How can a helical binder hold on to a surface where small nonpolar patches lie among amides, hydroxyls and charged groups? Covering such a site strips water from polar atoms, so the binder must answer both its shape and its chemistry. Here the site belongs to a bacterial methylated-DNA--[protein]-cysteine S-methyltransferase, a DNA repair protein, and the design is a 94-residue minibinder.

Target sequence: MAYQARFPAPFAVLGIMTDGTALAALDFLPPGTPVLEPQDAISSQVCTQLQAYLADPLFSFDLPLALHGTVFQSRVWQALRQIPSGSTQSYGDLAKQLHSAPRAVGQACGANPIPVIIPCHRVLARDGLGGFMNSTGGDPLAIKRWLLQHEHRQPA

Starting binder: SSRERIRRRLIRQIRRVRAEIDRLINRLGQLDDAIVALRDIEEAAARGESGSGITREEARRIRERLERQADRVEARLNVLYVLKARLKAQLLAA

Predicted structure:
Amino acid sequence: MAYQARFPAPFAVLGIMTDGTALAALDFLPPGTPVLEPQDAISSQVCTQLQAYLADPLFSFDLPLALHGTVFQSRVWQALRQIPSGSTQSYGDLAKQLHSAPRAVGQACGANPIPVIIPCHRVLARDGLGGFMNSTGGDPLAIKRWLLQHEHRQPA
Amino acid sequence: SSRERIRRRLIRQIRRVRAEIDRLINRLGQLDDAIVALRDIEEAAARGESGSGITREEARRIRERLERQADRVEARLNVLYVLKARLKAQLLAA
């Protein structure tokens, strides 16, 4: 639970956890959490790219990721990475691509250890936003809405 | 110190809860894969396309049993999400 950076974004303070060579996790922290300047090379790269993404919603993240999950979770997370900024899919469409069902796919999406960068916010329910991050604290749907609104803006 | 012991205990608990969540999500994926396969068998049988080695009724019975198992896994996951959030809040406060 040690962060190598805490990055201020318009929607949350982002806790950045690295293993020294790759990005391992991104947590949404409460507003007012103290900023922490990047403590290693990976967290510096993450913060630089987060700044680029905030300036340009079409920015593509290019970061080494240390993803630790089950085979099923890894399948889902890799499929999420293929959804471009400004596009969305339904849980049903994603599940069909994976030869699975929306229930389990939705659970794996919510277990995403690196949100924003692995774009689980780009998957929606048929009748609305659906869930985000399997969280019971904070306002996760406000974050999901912010990210989607940011990505629907066209760069000049 | 007492704060360090509390923090280490909370970290271990969060890790155990996370590992259980990961196992249950994987199990749910396996159940859903099987449920989809059985629905395909049932639908093919409804079109007169048999060949799976089980009847439509047998496939339906198995699928319904697996669906009940998946519901129980999902209910357990929801309990664990609440526990994980509580533990993370306690860790932030410690």

All structures and binding effects here are predictions, not measurements, and may be mistaken. Each mutant is compared with the baseline, the best design up to that point. Target residues are always marked as such, and all others are the binder's.

## Position 77

What does L77F, an aromatic ring in helix 2, do? Predicted affinity falls. L77 rests against target Q107, whereas the mutant cannot be placed on the target with confidence. The rigid ring may fit poorly in a space that suits leucine, and L77 stays.

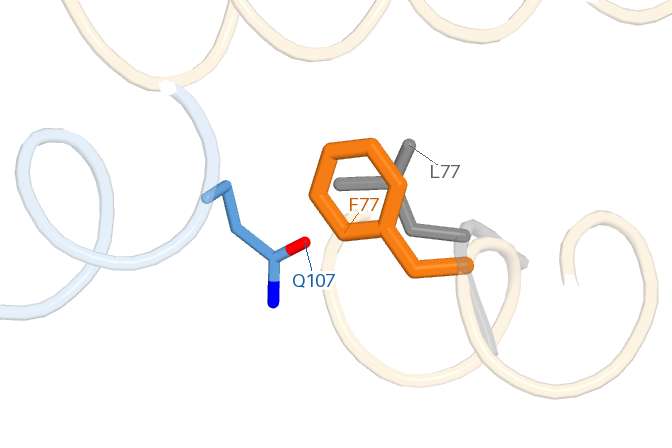
L77F beside target Q107, with the old side chain in gray, the new one in orange and target residues in blue. Dashes in these pictures mark polar contacts in a single prediction; the discussion ignores those that don't recur across predictions.

## Position 70

How does A70W in helix 2 fare? It ranks far lower. A70 only grazes target R103, and with tryptophan the model finds no reliable binding arrangement. A light contact need not mean spare room, and the large indole probably crowds the arginine.

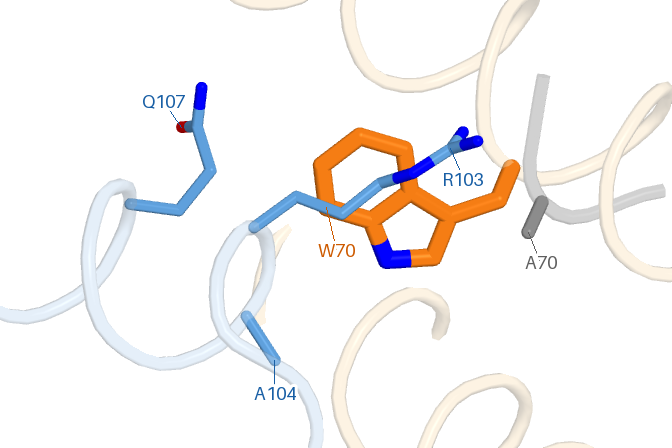
A70W with target R103, A104 and Q107.

## Position 22

Can histidine replace aspartate in helix 1, as D22H? The edit is expected to hurt. D22 lies against target Q73 and hydrogen-bonds to it, while the mutant's placement is uncertain. Histidine can also form hydrogen bonds, but its ring may not reproduce the geometry of the compact carboxylate.

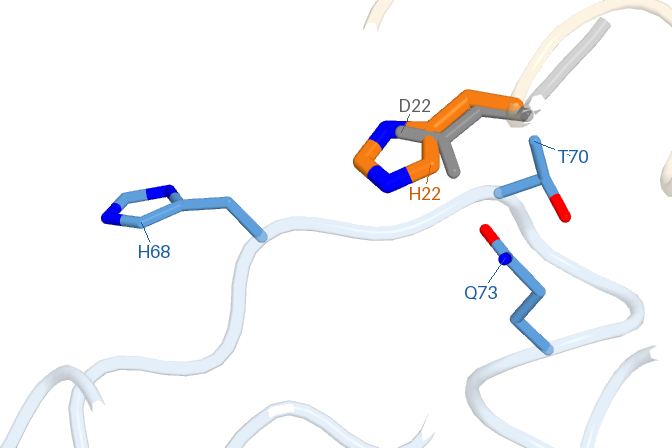
D22H with target H68, T70 and Q73.

## Position 25

What follows from I25T, a smaller, more polar residue in helix 1? The mutant ranks lower. I25 nestles among target F72, Q107 and A108, but threonine touches target Q73 instead. D22 loses its hydrogen bond to target Q73, and D32 loses its salt bridge to target R103 and its bond to the target A104 backbone.

New links, from D32 to target S100 and A101 and from E67 to target R103, apparently do not compensate. The shifts suggest that isoleucine's nonpolar bulk helps seat the helix.

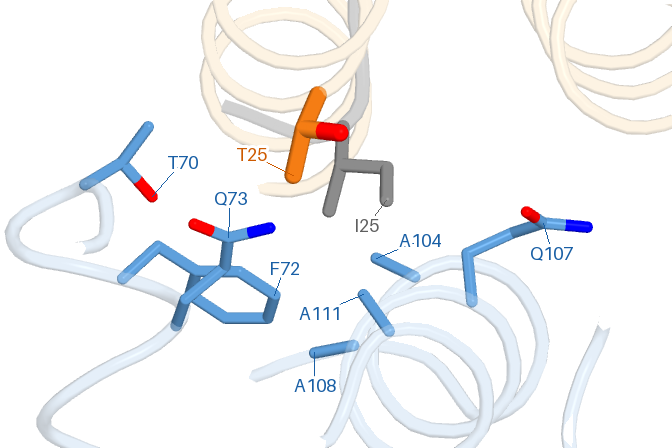
I25T with target F72, Q73, Q107 and A108.

## Position 32

Does D32W, trading charge for bulk in helix 1, pay off? It is computed to be strongly unfavorable. D32 forms a salt bridge with target R103, sits against target A101 and A104, and hydrogen-bonds to the latter's backbone. The mutant yields no dependable complex, plausibly because tryptophan both removes the charge and needs more space.

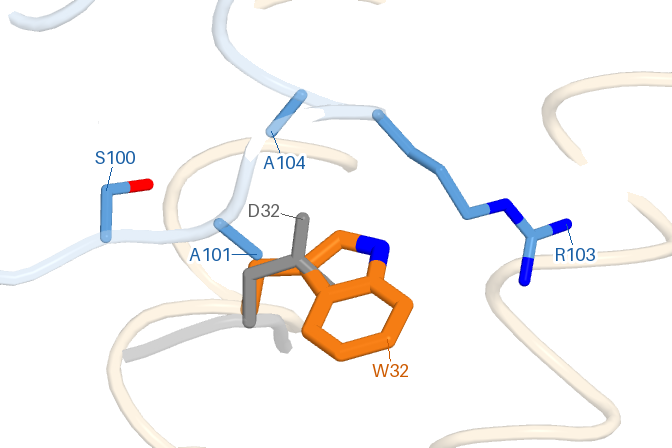
D32W with target S100, A101, R103 and A104.

## Position 26

What happens with N26Y in helix 1? The mutant is less likely to bind, by the model. N26 leans on target T70, and with tyrosine no convincing bound structure emerges. The ring may be too large for this spot.

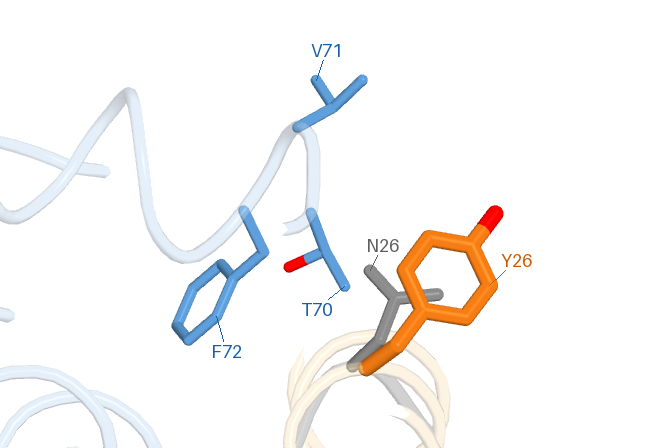
N26Y with target T70, V71 and F72.

## Position 82

Does V82F in helix 2 make a difference? Predicted affinity is about the same. Neither valine nor phenylalanine keeps a steady contact with the target, so the extra nonpolar surface seems to go unused. The starting design remains the baseline.

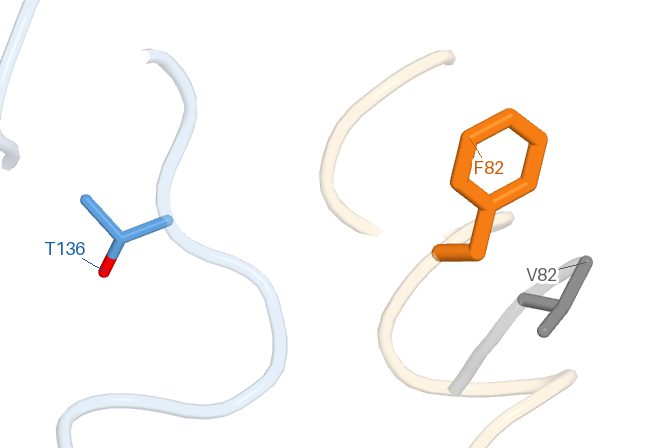
V82F with target T136.

## Position 81

What comes of Y81N, which swaps a ring for a short amide in helix 2? Predicted affinity rises sharply, and this mutant becomes the baseline. Y81 presses against target Q107 and N134 and hydrogen-bonds to both. Asparagine keeps those bonds and the packing against target N134, without packing against target Q107.

Nearby, N78 gains a hydrogen bond to target Q107, while D32 settles against target R103 and gives up its bond to the target A104 backbone. A likely reading is that the smaller residue serves the same polar partners and lets its neighbors approach.

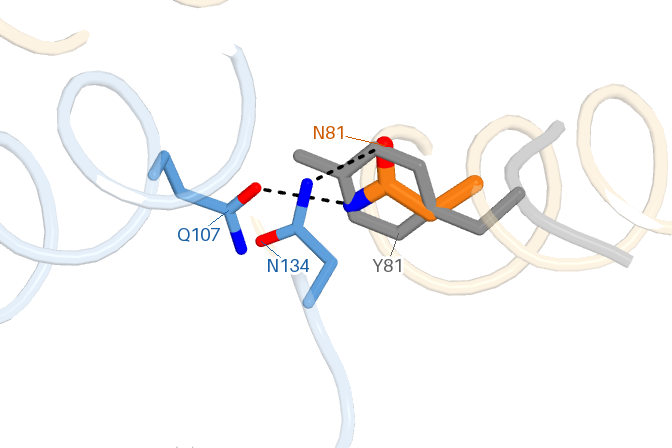
Y81N with target Q107 and N134.

## Position 84

How does K84Y, further along helix 2, compare? It ranks higher and is carried forward with Y81N. K84 has no lasting target contact, and tyrosine merely brushes target N134. In helix 1, R18 now meets target A111 and hydrogen-bonds to its backbone, and D32 trades packing against target R103 for its earlier bond to the target A104 backbone. The benefit may therefore be indirect, since the tyrosine's own contact explains little.

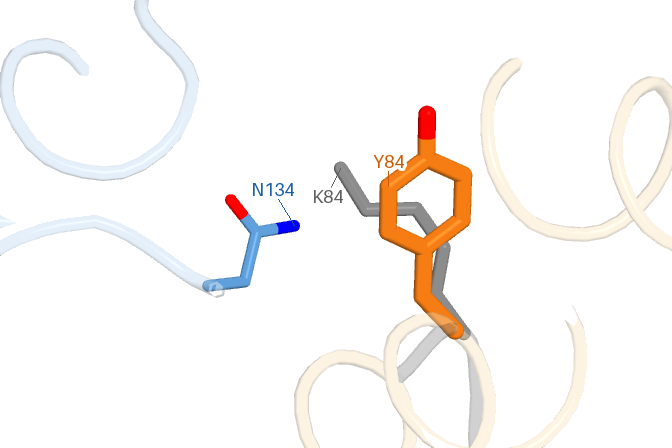
K84Y with target N134.

## Position 22 again

Would a nonpolar side chain serve, as in D22L? The edit is computed to be unfavorable. Leucine still lies against target Q73, but the hydrogen bond now comes from the binder's backbone. R18 loses its packing against target A111 and N26 loses a bond to the target F72 backbone, although L92 reaches target P30. Together with D22H, this suggests a preference for a short, acidic side chain.

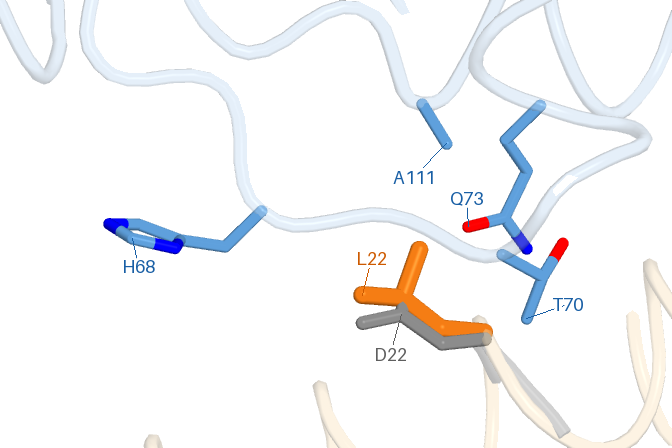
D22L with target T70, Q73 and A111.

## Position 26 again

What if N26D turns the amide into an acid? The ranking hardly moves, and N26 stays. In this baseline, N26 hydrogen-bonds to target T70 and the target F72 backbone. Aspartate retains only the packing against target T70. N78 loses its bond to target Q107 and L92 leaves target L29, but N81, Y84 and A85 all engage target S135, which may offset the losses.

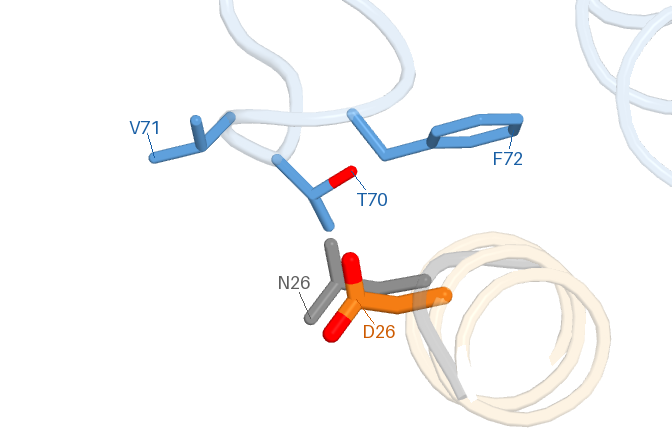
N26D with target T70, V71 and F72.

## Position 25 again

Is a larger nonpolar residue, I25F, an advantage? Predicted affinity falls steeply. Isoleucine's fit against target F72, Q107 and A108 gives way to a complex the model cannot settle. With threonine also ranking lower, this patch appears to select for size and shape as well as nonpolar character.

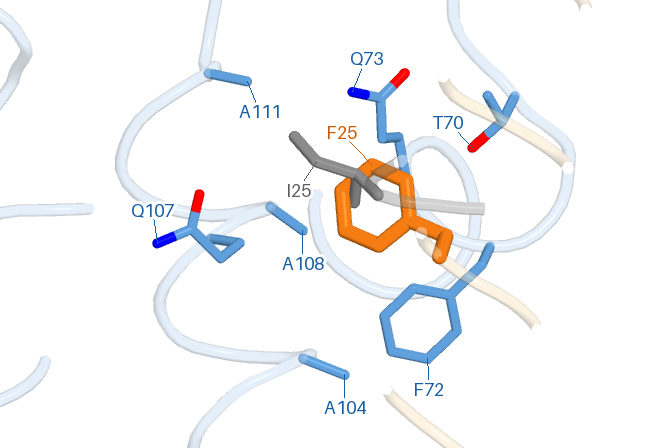
I25F with target F72, Q107 and A108.

## A branched residue at 26

How does N26I fare? By the model, it is much less likely to bind. Isoleucine's side chain cannot make asparagine's hydrogen bonds to target T70 and F72, and no trustworthy placement results. Yet aspartate loses those bonds at no clear cost, so the trouble more probably lies in the branched shape or lack of polarity.

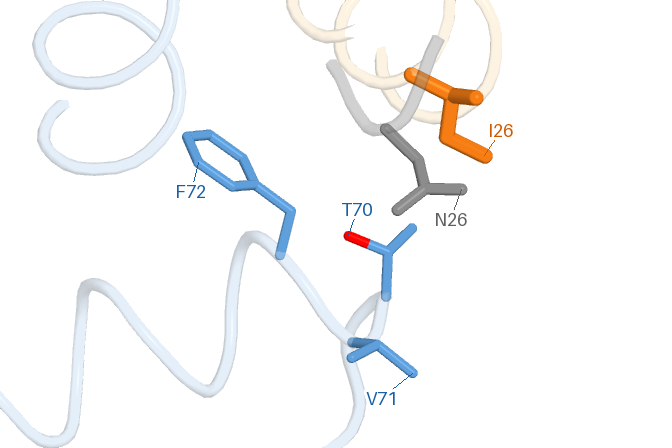
N26I with target T70, V71 and F72.

## Position 36

What does a hydroxyl bring in V36S, on helix 1? The edit is computed to be roughly neutral and is not kept. V36 touches target S100, whereas serine has no steady partner. Hydrogen bonds from N26 to the target F72 backbone and from N78 and N81 to target Q107 disappear. Meanwhile E74 forms a salt bridge with target R103, and N81 and Y84 meet target S135, perhaps balancing the exchange.

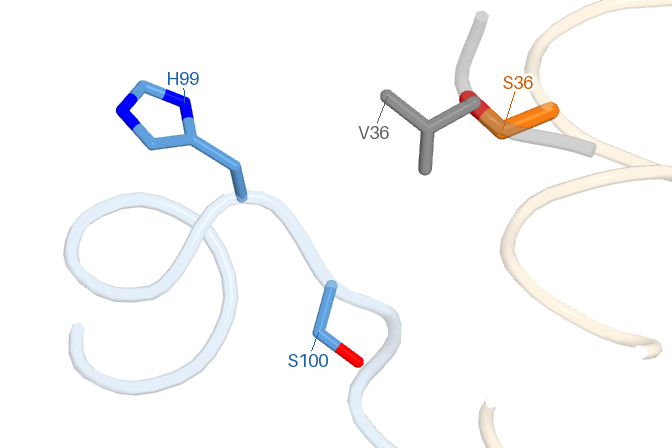
V36S with target H99 and S100.

## Position 32 again

Does D32N, which keeps the size but removes the charge, matter? It is expected to hurt greatly. Asparagine still touches target A101 but loses the salt bridge to target R103 and the contacts with target A104. N26 and N78 also lose hydrogen bonds. E74 picks up a salt bridge to target R103 without rescuing the mutant, which suggests that negative charge matters specifically at position 32.

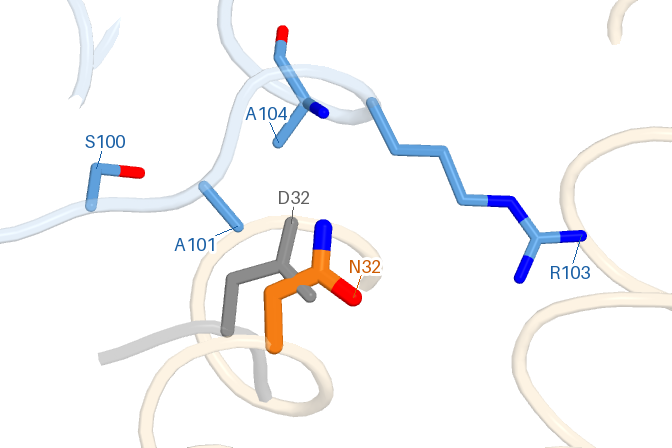
D32N with target A101, R103 and A104.

## Position 92

What is the effect of L92Q near the end of helix 2? Predicted affinity is essentially unchanged, so L92 remains. Leucine rests on target L29, while glutamine only skims target Y3, F28, L29 and P30. E67 gains a salt bridge to target R103. The leucine contact seems either minor or easily compensated.

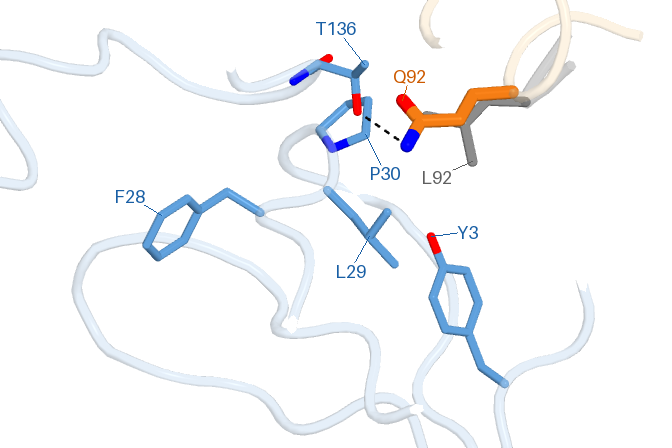
L92Q with target Y3, F28, L29 and P30.

## Position 37

How does A37T in helix 1 compare? It ranks higher and becomes the baseline. A37 has no stable target contact, and threonine only just reaches target H99. Its neighbors do more: D33 hydrogen-bonds to target H99, V36 lies against that histidine, and D32 meets target S100 while losing its bond to the target A104 backbone. Threonine may help by adjusting how the helix meets this target loop.

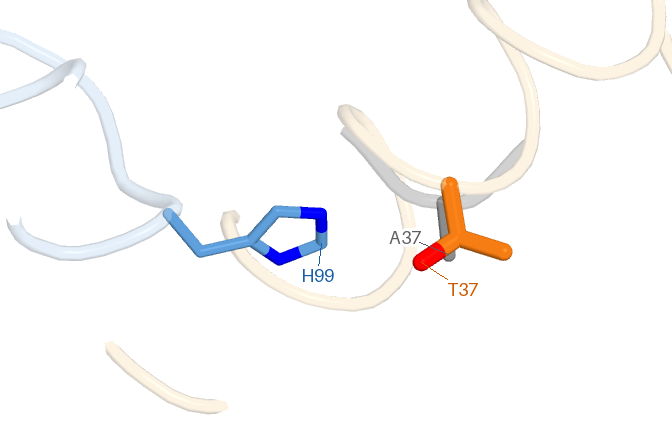
A37T with target H99.

## What this target wants

The best design overall carries Y81N/K84Y/A37T and ranks far higher than the start.

Final binder: SSRERIRRRLIRQIRRVRAEIDRLINRLGQLDDAIVTLRDIEEAAARGESGSGITREEARRIRERLERQADRVEARLNVLNVLYARLKAQLLAA

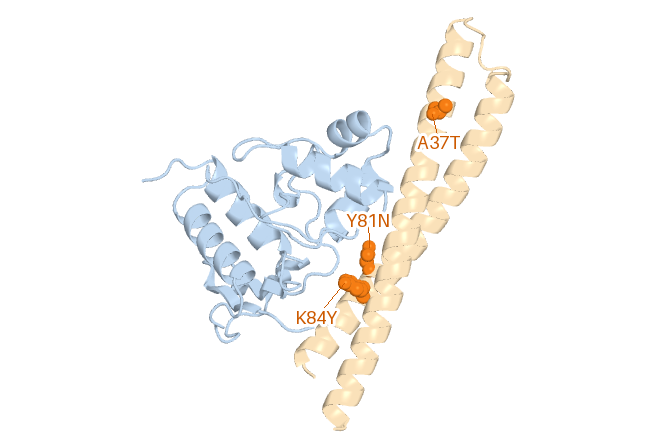
The final complex, with the target in pale blue, the binder in pale orange and the side chains of Y81N/K84Y/A37T as orange spheres.

On helix 1, the predictions favor a medium-sized aliphatic residue, I25, against target F72, Q107 and A108, with compact polar residues around it. D22 serves target Q73, and asparagine or aspartate at 26 suits target T70. Position 32 calls for a negative charge facing target R103, which E67 and D71 also reach from helix 2. Threonine is preferred to alanine at 37, beside target H99.

On helix 2, the predictions favor a small residue at 70, leucine at 77 and a short amide at 81 for target Q107 and N134. Tyrosine is favored at 84, where it lies against target S135 in the final complex. Positions 36, 82 and 92 tolerate the substitutions tried.

By the model, the things to avoid are aromatic rings at 22, 25, 26, 32, 70 and 77, tyrosine at 81, nonpolar replacements at 22 and 26, a small polar residue at 25, and loss of the charge at 32.